Student: This site looks chemically mixed: helices carrying acidic side chains, with greasy and aromatic ones between them and an arginine near one edge. How does one antibody surface satisfy all of that?

Tutor: It has to place charge opposite charge and grease against grease, without stranding either. What are we working with?

Student: The target is a site-specific adenine DNA-methyltransferase from Bradyrhizobium, possibly just one domain of it. The binder is an antibody Fv, with each chain numbered sequentially from its first residue.

Target sequence: MTNTDLIEQSFAIAWSVLERTGELGEPNWSANFLLDEIIERFRCGERRRLVLSNYAIDAYRRQPIKLVS

Starting design, VH and VL: VH: QVQLQESGPGLVKPSETLSLTCTVSGYPIKRGDLWGWIRQPPGKGLEWIGSILGREITEYNPSLKTRVTISVDTSKNQFSLKLSSVTAADTAVYYCARIRRTFSPKLSRLIAIFEIWGQGTMVTVSS VL: QSALTQPPSASGSPGQSVTISCTGTSSDVGLINAISWYQQHPGKAPKLMIYEVSKRPSGVPDRFSGSKSGNTASLTVSGLQAEDEADYYCSSNLDLLTHVFGGGTKLTVL

Computed backbone of the complex, before any changes:
Amino acid sequence: MTNTDLIEQSFAIAWSVLERTGELGEPNWSANFLLDEIIERFRCGERRRLVLSNYAIDAYRRQPIKLVS
Amino acid sequence: QVQLQESGPGLVKPSETLSLTCTVSGYPIKRGDLWGWIRQPPGKGLEWIGSILGREITEYNPSLKTRVTISVDTSKNQFSLKLSSVTAADTAVYYCARIRRTFSPKLSRLIAIFEIWGQGTMVTVSS
Amino acid sequence: QSALTQPPSASGSPGQSVTISCTGTSSDVGLINAISWYQQHPGKAPKLMIYEVSKRPSGVPDRFSGSKSGNTASLTVSGLQAEDEADYYCSSNLDLLTHVFGGGTKLTVL
């Protein structure tokens, strides 16, 4: 498994969780936010897929959600 | 506006290392950014060389991967290409590019495209 | 190997429409869904014309359009103008960092 595979799989898990719970806001912003959080934790040494995904989920849940009518 | 400019020697001897730098203007390089190198031999098509995500995560064209290194220097706002052990087959125009990532909800996948290109620099490997 | 195949050339007369194809293998269905198209004039860098099969970036004329059917993506140039004479490349990403280009199509305006 490449580092790219780990990052994409961690993102896919985080996305699926937040999608299922109805928490996702604007898709491009949400995807970039989750990916940036995963990359930052990966840079700090984390290599466990579920830990990366949970970190991103927790970070996302702390953000105000912009509602676009 | 983001602009990219390649720089480096236009002539490289066989067996030596080709070394190019891409200077990014109008945008500070950030940890989550995607950058790429593409080349085009004279009269031929575009060939992806490799990409870098942030500073640590790289993928390279399998045909080149044993000879290629891509790196980022955030203090200089640059990213670089090194291609070792060059031959005449490595003669090409070399482009740097900013890769824009997006997510497609309909496709449930991450998409990456070459949004902004440098103007290109010709590198000749003389034999 | 998984690749994108383009015809080497295409042609049309001013005012006509021309379509350039980009075909993957059946194992690369996700590859075709993410197709982008690049226009390259001689001596110039490529320019993004179409992404995600059919989306146009700001500043690209609407006479450039994209579509797909099965395992083939298509770029259509309508109202052909002399300035459309260029090389056209399709491209896609296999993952976030990994890319492939088609072989390119030289479009000639007759």

Tutor: One caution: the structures are models and every verdict on binding is computed too, so nothing here has been measured.

Student: In CDR-H2, VH E56 lies against the target's R43. I'm worried E56I might wreck binding. Should I be?

Tutor: No, it is predicted to improve binding, so the change joins the working design. E56 gives up its contact with R43, and I56 packs against the target's F42 instead. The backbone of VH G54 also gains an H-bond to R43, while VH P105 loses its contact with P27. A likely reason is that a greasy side chain suits an aromatic neighbour.

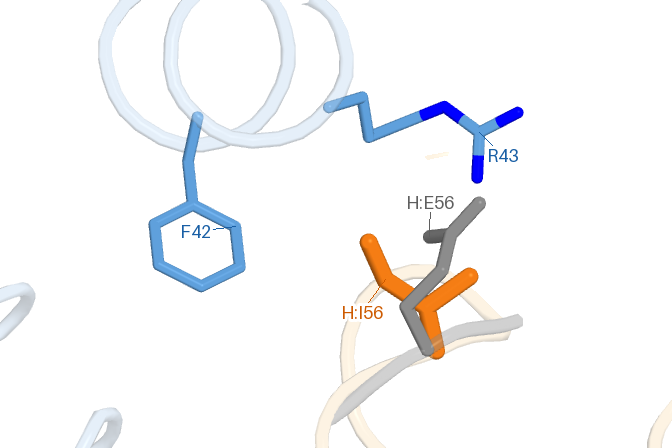
VH E56I beside target residues F42 and R43, with the old side chain in gray, the new one in orange and the target in blue. Only one of the repeated predictions is pictured each time, with dashes for its possible hydrogen bonds; the text follows the consensus of the predictions, so the two can differ.

Student: Should I prioritize R31Y + E59T + R101H, all in VH, when choosing which binders to make?

Tutor: No, deprioritize it; predicted binding falls a long way, and the working design stays as it was. R31, in CDR-H1, has a salt bridge with E40, and Y31 only packs on I39, E40 and R43. E59, in CDR-H2, H-bonds to T4, which T59 hardly reaches. R101, in CDR-H3, has a salt bridge with D36 and an H-bond to N32, and H101 keeps only the packing on L35. The loss plausibly reflects missing charge pairs and H-bonds, but the three changes can't be separated.

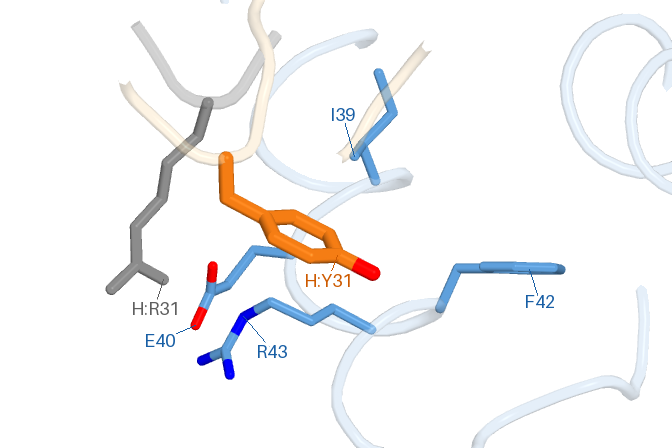
VH R31Y near target residues I39, E40, F42 and R43.

Student: For my report I need a short answer: what is the expected effect of VH F103G on binding? F103 is in CDR-H3, against F11 and W15.

Tutor: Expected to diminish binding, so F103 stays. Glycine has no side chain to cover those two aromatics, and G103 has only a marginal contact with N28. VH R31 picks up packing on E40, but that doesn't appear to compensate. The probable cause is the greasy surface left uncovered.

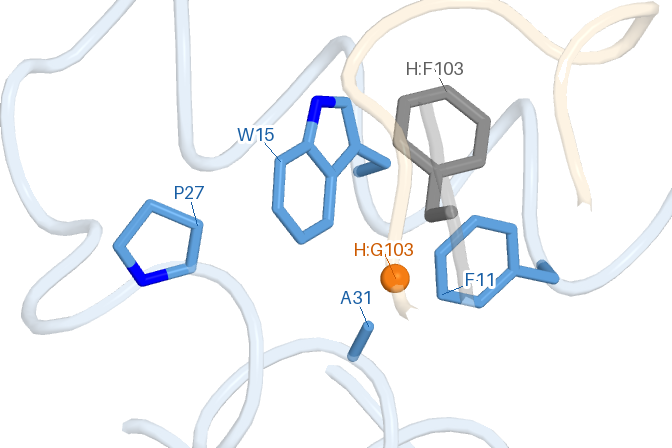
VH F103G near target residues F11, W15, P27 and A31.

Student: VH S108, also in CDR-H3, has no steady contact with the target. Is the S108R variant worse at binding than the working design?

Tutor: No, it is predicted to be better, and R108 is carried forward. The arginine forms a salt bridge with the target's E19, where serine did nothing. Opposite charges meeting at a previously idle position is the natural explanation.

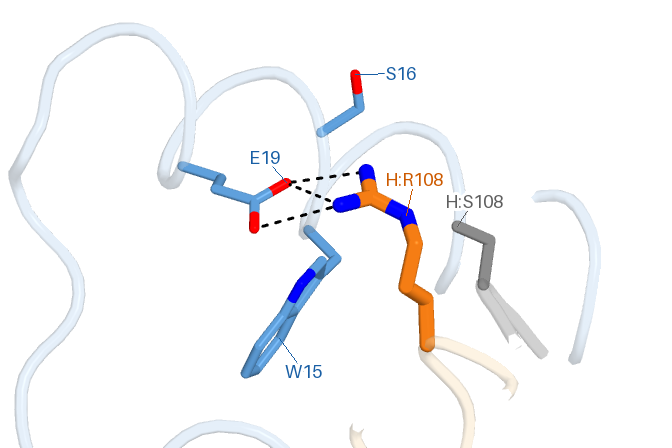
VH S108R near target residues W15, S16 and E19.

Student: I'm worried VH E59D might wreck binding. Should I be? The charge stays the same.

Tutor: Yes, binding is predicted to worsen greatly, so E59 stays. E59 packs on T4 and H-bonds to it; D59 has no steady contact at all. In VL CDR-L3, D95 also loses T4 and sits near E8 rather than D5, like charge by like charge, and L96 loses its packing on E8. Aspartate is one carbon shorter, so reach probably matters here as well as charge.

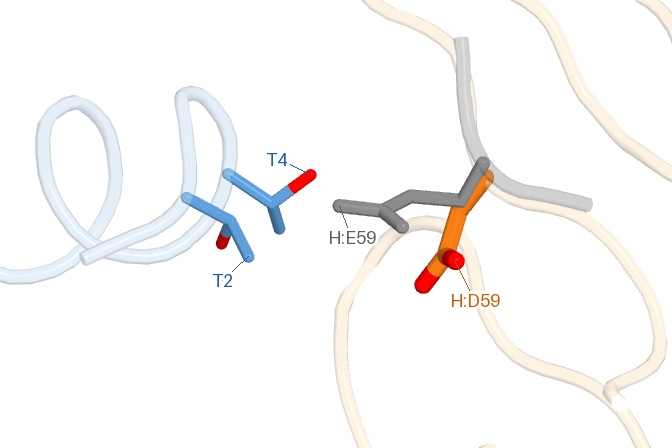
VH E59D near target residues T2 and T4.

Student: That VL D95 packs on T4 but sits close to D5, another acid. Should I prioritize D95Y?

Tutor: No, deprioritize it; predicted binding falls sharply, and D95 remains. Y95 leaves T4 and packs on E8. Across the interface, VH F103 loses its packing on P27 and N28 and its backbone H-bond to N28. The variant removes a like-charge clash, yet the large ring seems to cost more, perhaps because its size disturbs the fit.

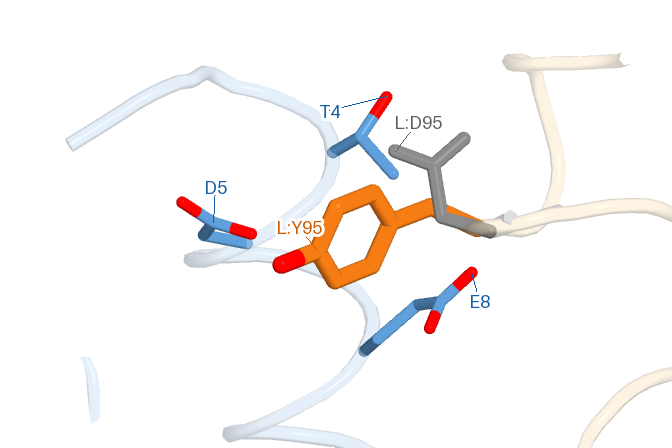
VL D95Y near target residues T4, D5 and E8.

Student: What is the expected effect of R31Y + R55Q + I57T, all in VH? R55 is close to R43, like charge near like charge, and I57 packs on I7 and F42.

Tutor: Expected to diminish binding, so none of the three is kept. Y31 packs on R43 but loses the salt bridge with E40. Q55 relieves the like charge but makes no steady contact. T57 gives up I7 and F42 for N3. VH I56 gains I39, while E59 loses packing on T4, and F103 loses P27 and its backbone H-bond to N28. Losing both a charge pair and greasy packing is a reasonable explanation, though the shares are unknown.

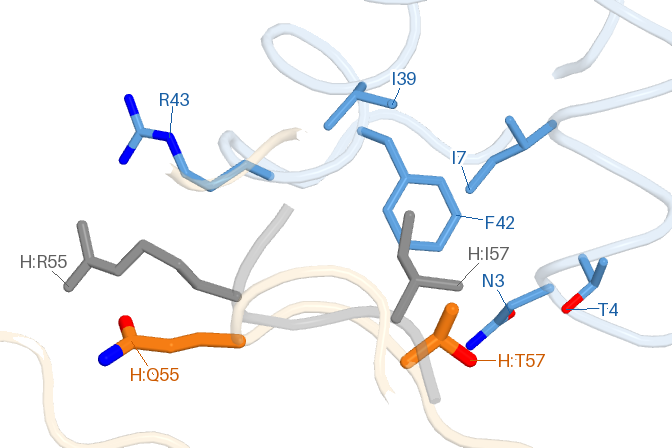
VH I57T and R55Q near target residues N3, T4, I7, I39, F42 and R43.

Student: Is the VH F103K variant worse than the working design? It puts a charge among aromatics.

Tutor: No, the two are predicted to be about equivalent, so F103 stays. K103 still packs on F11, W15 and A31 and keeps the backbone H-bond to N28, though it loses packing on P27 and N28. VH P105 gains P27, but the R108 salt bridge with E19 disappears, as do contacts from VH L110 to A31 and VL L96 to L35. Lysine's long carbon chain can probably cover much of what phenylalanine covers, as glycine could not.

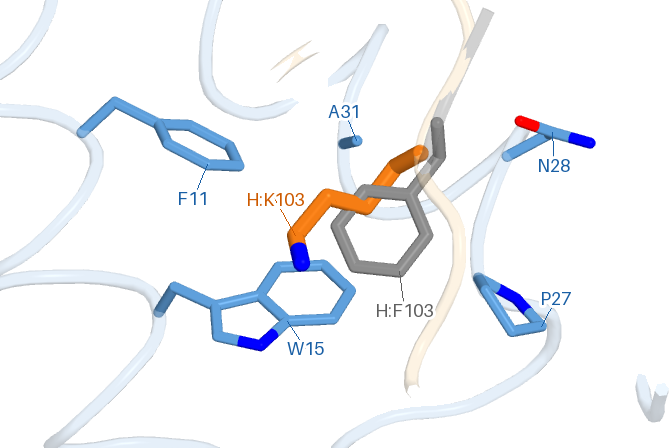
VH F103K near target residues F11, W15, P27, N28 and A31.

Student: VL L96, in CDR-L3, packs on E8 and L35, and its backbone H-bonds to E8. I'm worried L96R might wreck binding. Should I be?

Tutor: Yes, binding is predicted to be far worse, and L96 stays. The model can't place this variant reliably, so there are no new contacts to interpret. One possibility is that a long, charged side chain fits poorly where leucine sits against L35.

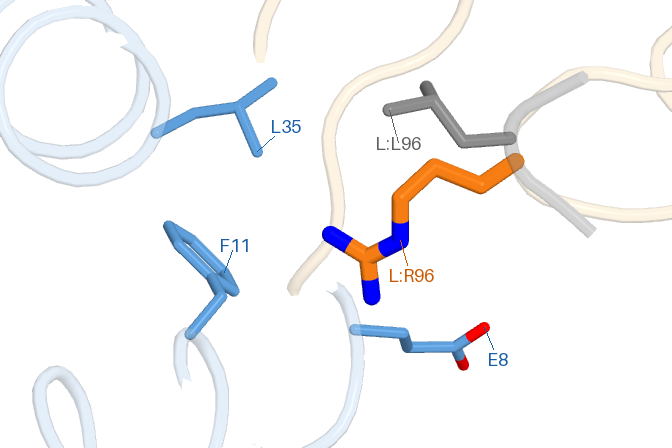
VL L96R near target residues E8, F11 and L35.

Student: Should I prioritize G32A + L53I + T102V, all in VH?

Tutor: Yes, prioritize it; predicted binding rises, and all three join the working design. In CDR-H1, G32 scarcely meets D36, whereas A32 packs on D36 and I39. In CDR-H2, I53 keeps L53's packing on I39. In CDR-H3, V102 touches N28 as lightly as T102 did. The added methyl at position 32 is the clearest new contact, but the variant doesn't show which change matters.

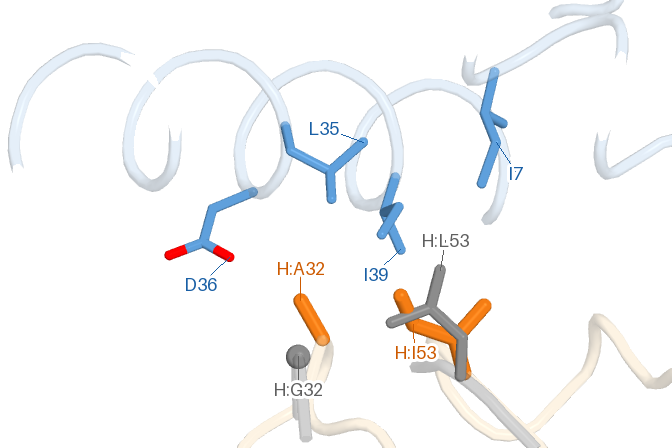
VH G32A and L53I near target residues I7, L35, D36 and I39.

Student: And the expected effect of VH I113V, in CDR-H3?

Tutor: Expected to have almost no effect, so I113 stays. Neither side chain has a steady target contact, and the swap only trims one greasy residue to a slightly smaller one.

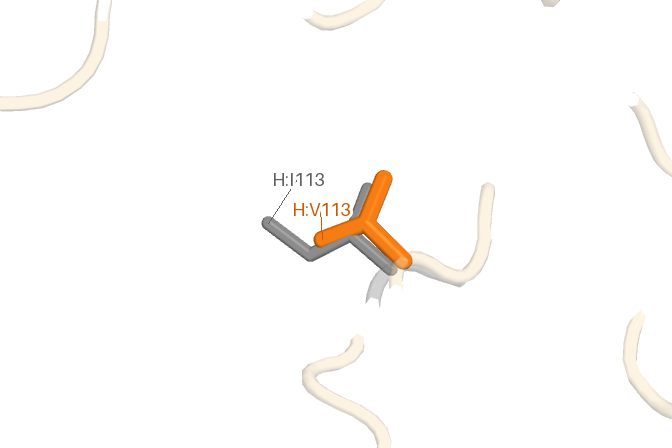
VH I113V, with no target residue close enough to be drawn.

Student: Back to VL D95. Is the D95N variant worse than the working design?

Tutor: No, it is predicted to be about equivalent, and D95 is retained. N95 still packs on T4 and no longer puts a negative charge near D5. VL L97 gains packing on T4, while VH R31 now sits close to R43, like charge near like charge. Asparagine is nearly the same size as aspartate, which may be why it is tolerated where tyrosine was not.

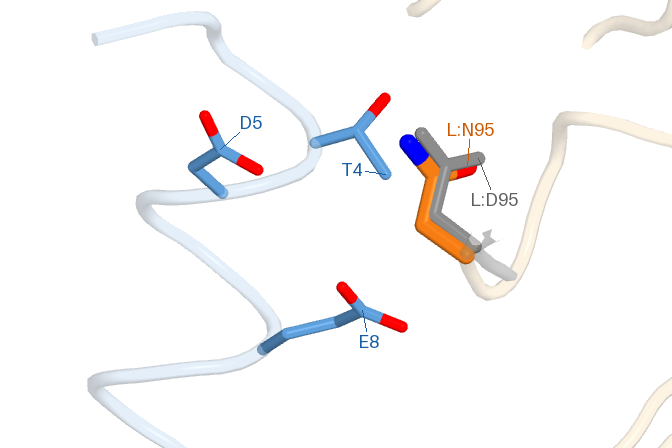
VL D95N near target residues T4, D5 and E8.

Student: VH P105 has no steady contact in the working design. I'm worried P105F might wreck binding. Should I be?

Tutor: No, it seems to leave predicted binding alone, and P105 stays. F105 does pack on P27, but that extra contact brings no visible gain. The contacts don't say why.

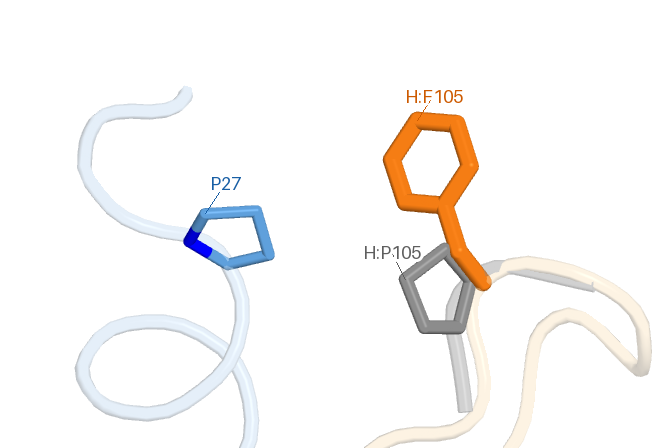
VH P105F near target residue P27.

Student: Should I prioritize VH F103H + VL D95I + VL L97V?

Tutor: No, deprioritize it; predicted binding falls far, and all three are dropped. H103 keeps F11, W15 and A31 but loses P27, N28 and the backbone H-bond to N28. I95 still packs on T4 without the like charge near D5, and V97 packs on T4 where L97 barely did. VH I57 loses N3. So many contacts survive that they don't fully explain so large a drop, and no single change can be blamed.

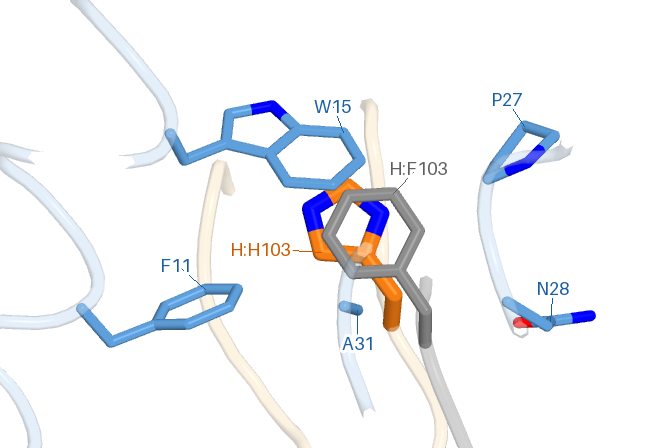
VH F103H near target residues F11, W15, P27, N28 and A31.

Student: What is the expected effect of VH R55G, on its own?

Tutor: Expected to enhance binding, and G55 is carried forward. R55 sits near R43, positive beside positive; G55 barely touches it. VH R31 now packs on R43, and is itself close in like charge. Removing one of the repelling arginines is the likely benefit.

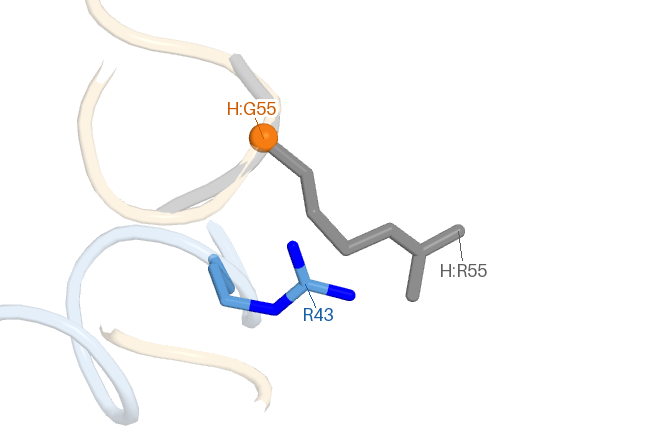
VH R55G near target residue R43.

Student: So where does the working design end up?

Tutor: With E56I, S108R, G32A, L53I, T102V and R55G, all in VH. It is the best of the set, and predicted to be far better than the start.

Final design, VH and VL: VH: QVQLQESGPGLVKPSETLSLTCTVSGYPIKRADLWGWIRQPPGKGLEWIGSIIGGIITEYNPSLKTRVTISVDTSKNQFSLKLSSVTAADTAVYYCARIRRVFSPKLRRLIAIFEIWGQGTMVTVSS VL: QSALTQPPSASGSPGQSVTISCTGTSSDVGLINAISWYQQHPGKAPKLMIYEVSKRPSGVPDRFSGSKSGNTASLTVSGLQAEDEADYYCSSNLDLLTHVFGGGTKLTVL

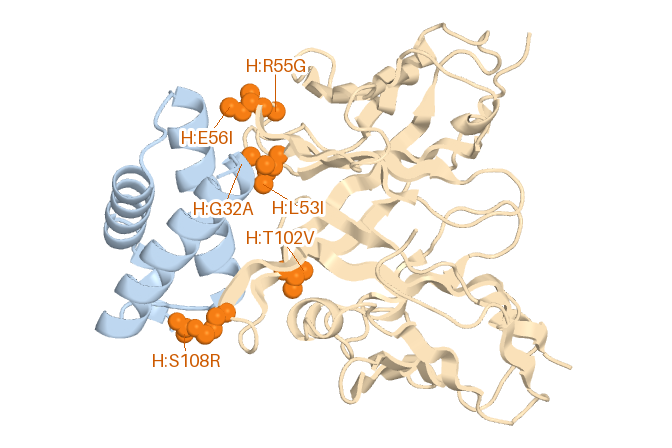
The whole final complex, with the target in pale blue, the binder in pale orange and the side chains that differ from the start as orange spheres.

Student: What does this target want from a binder, then?

Tutor: The predictions favor three things. First, charge matched to its acids: VH R108 for E19, R31 for E40 and R101 for D36, though R31 and R101 were only ever replaced alongside other residues. VH E59 should keep its full length to reach T4.

Second, grease on the greasy patches: VH I56 and I57 by F42, I53 and A32 by I39, and VL L96 by L35. VH 103 needs a side chain long enough to cover F11 and W15; phenylalanine serves, lysine is predicted to match it, and glycine falls short.

Third, restraint. Avoid extra positive charge beside R43, a bulky ring at VL 95, where aspartate or asparagine does equally well, and arginine at VL 96. And don't count on every added contact: P105F gains one for no predicted benefit.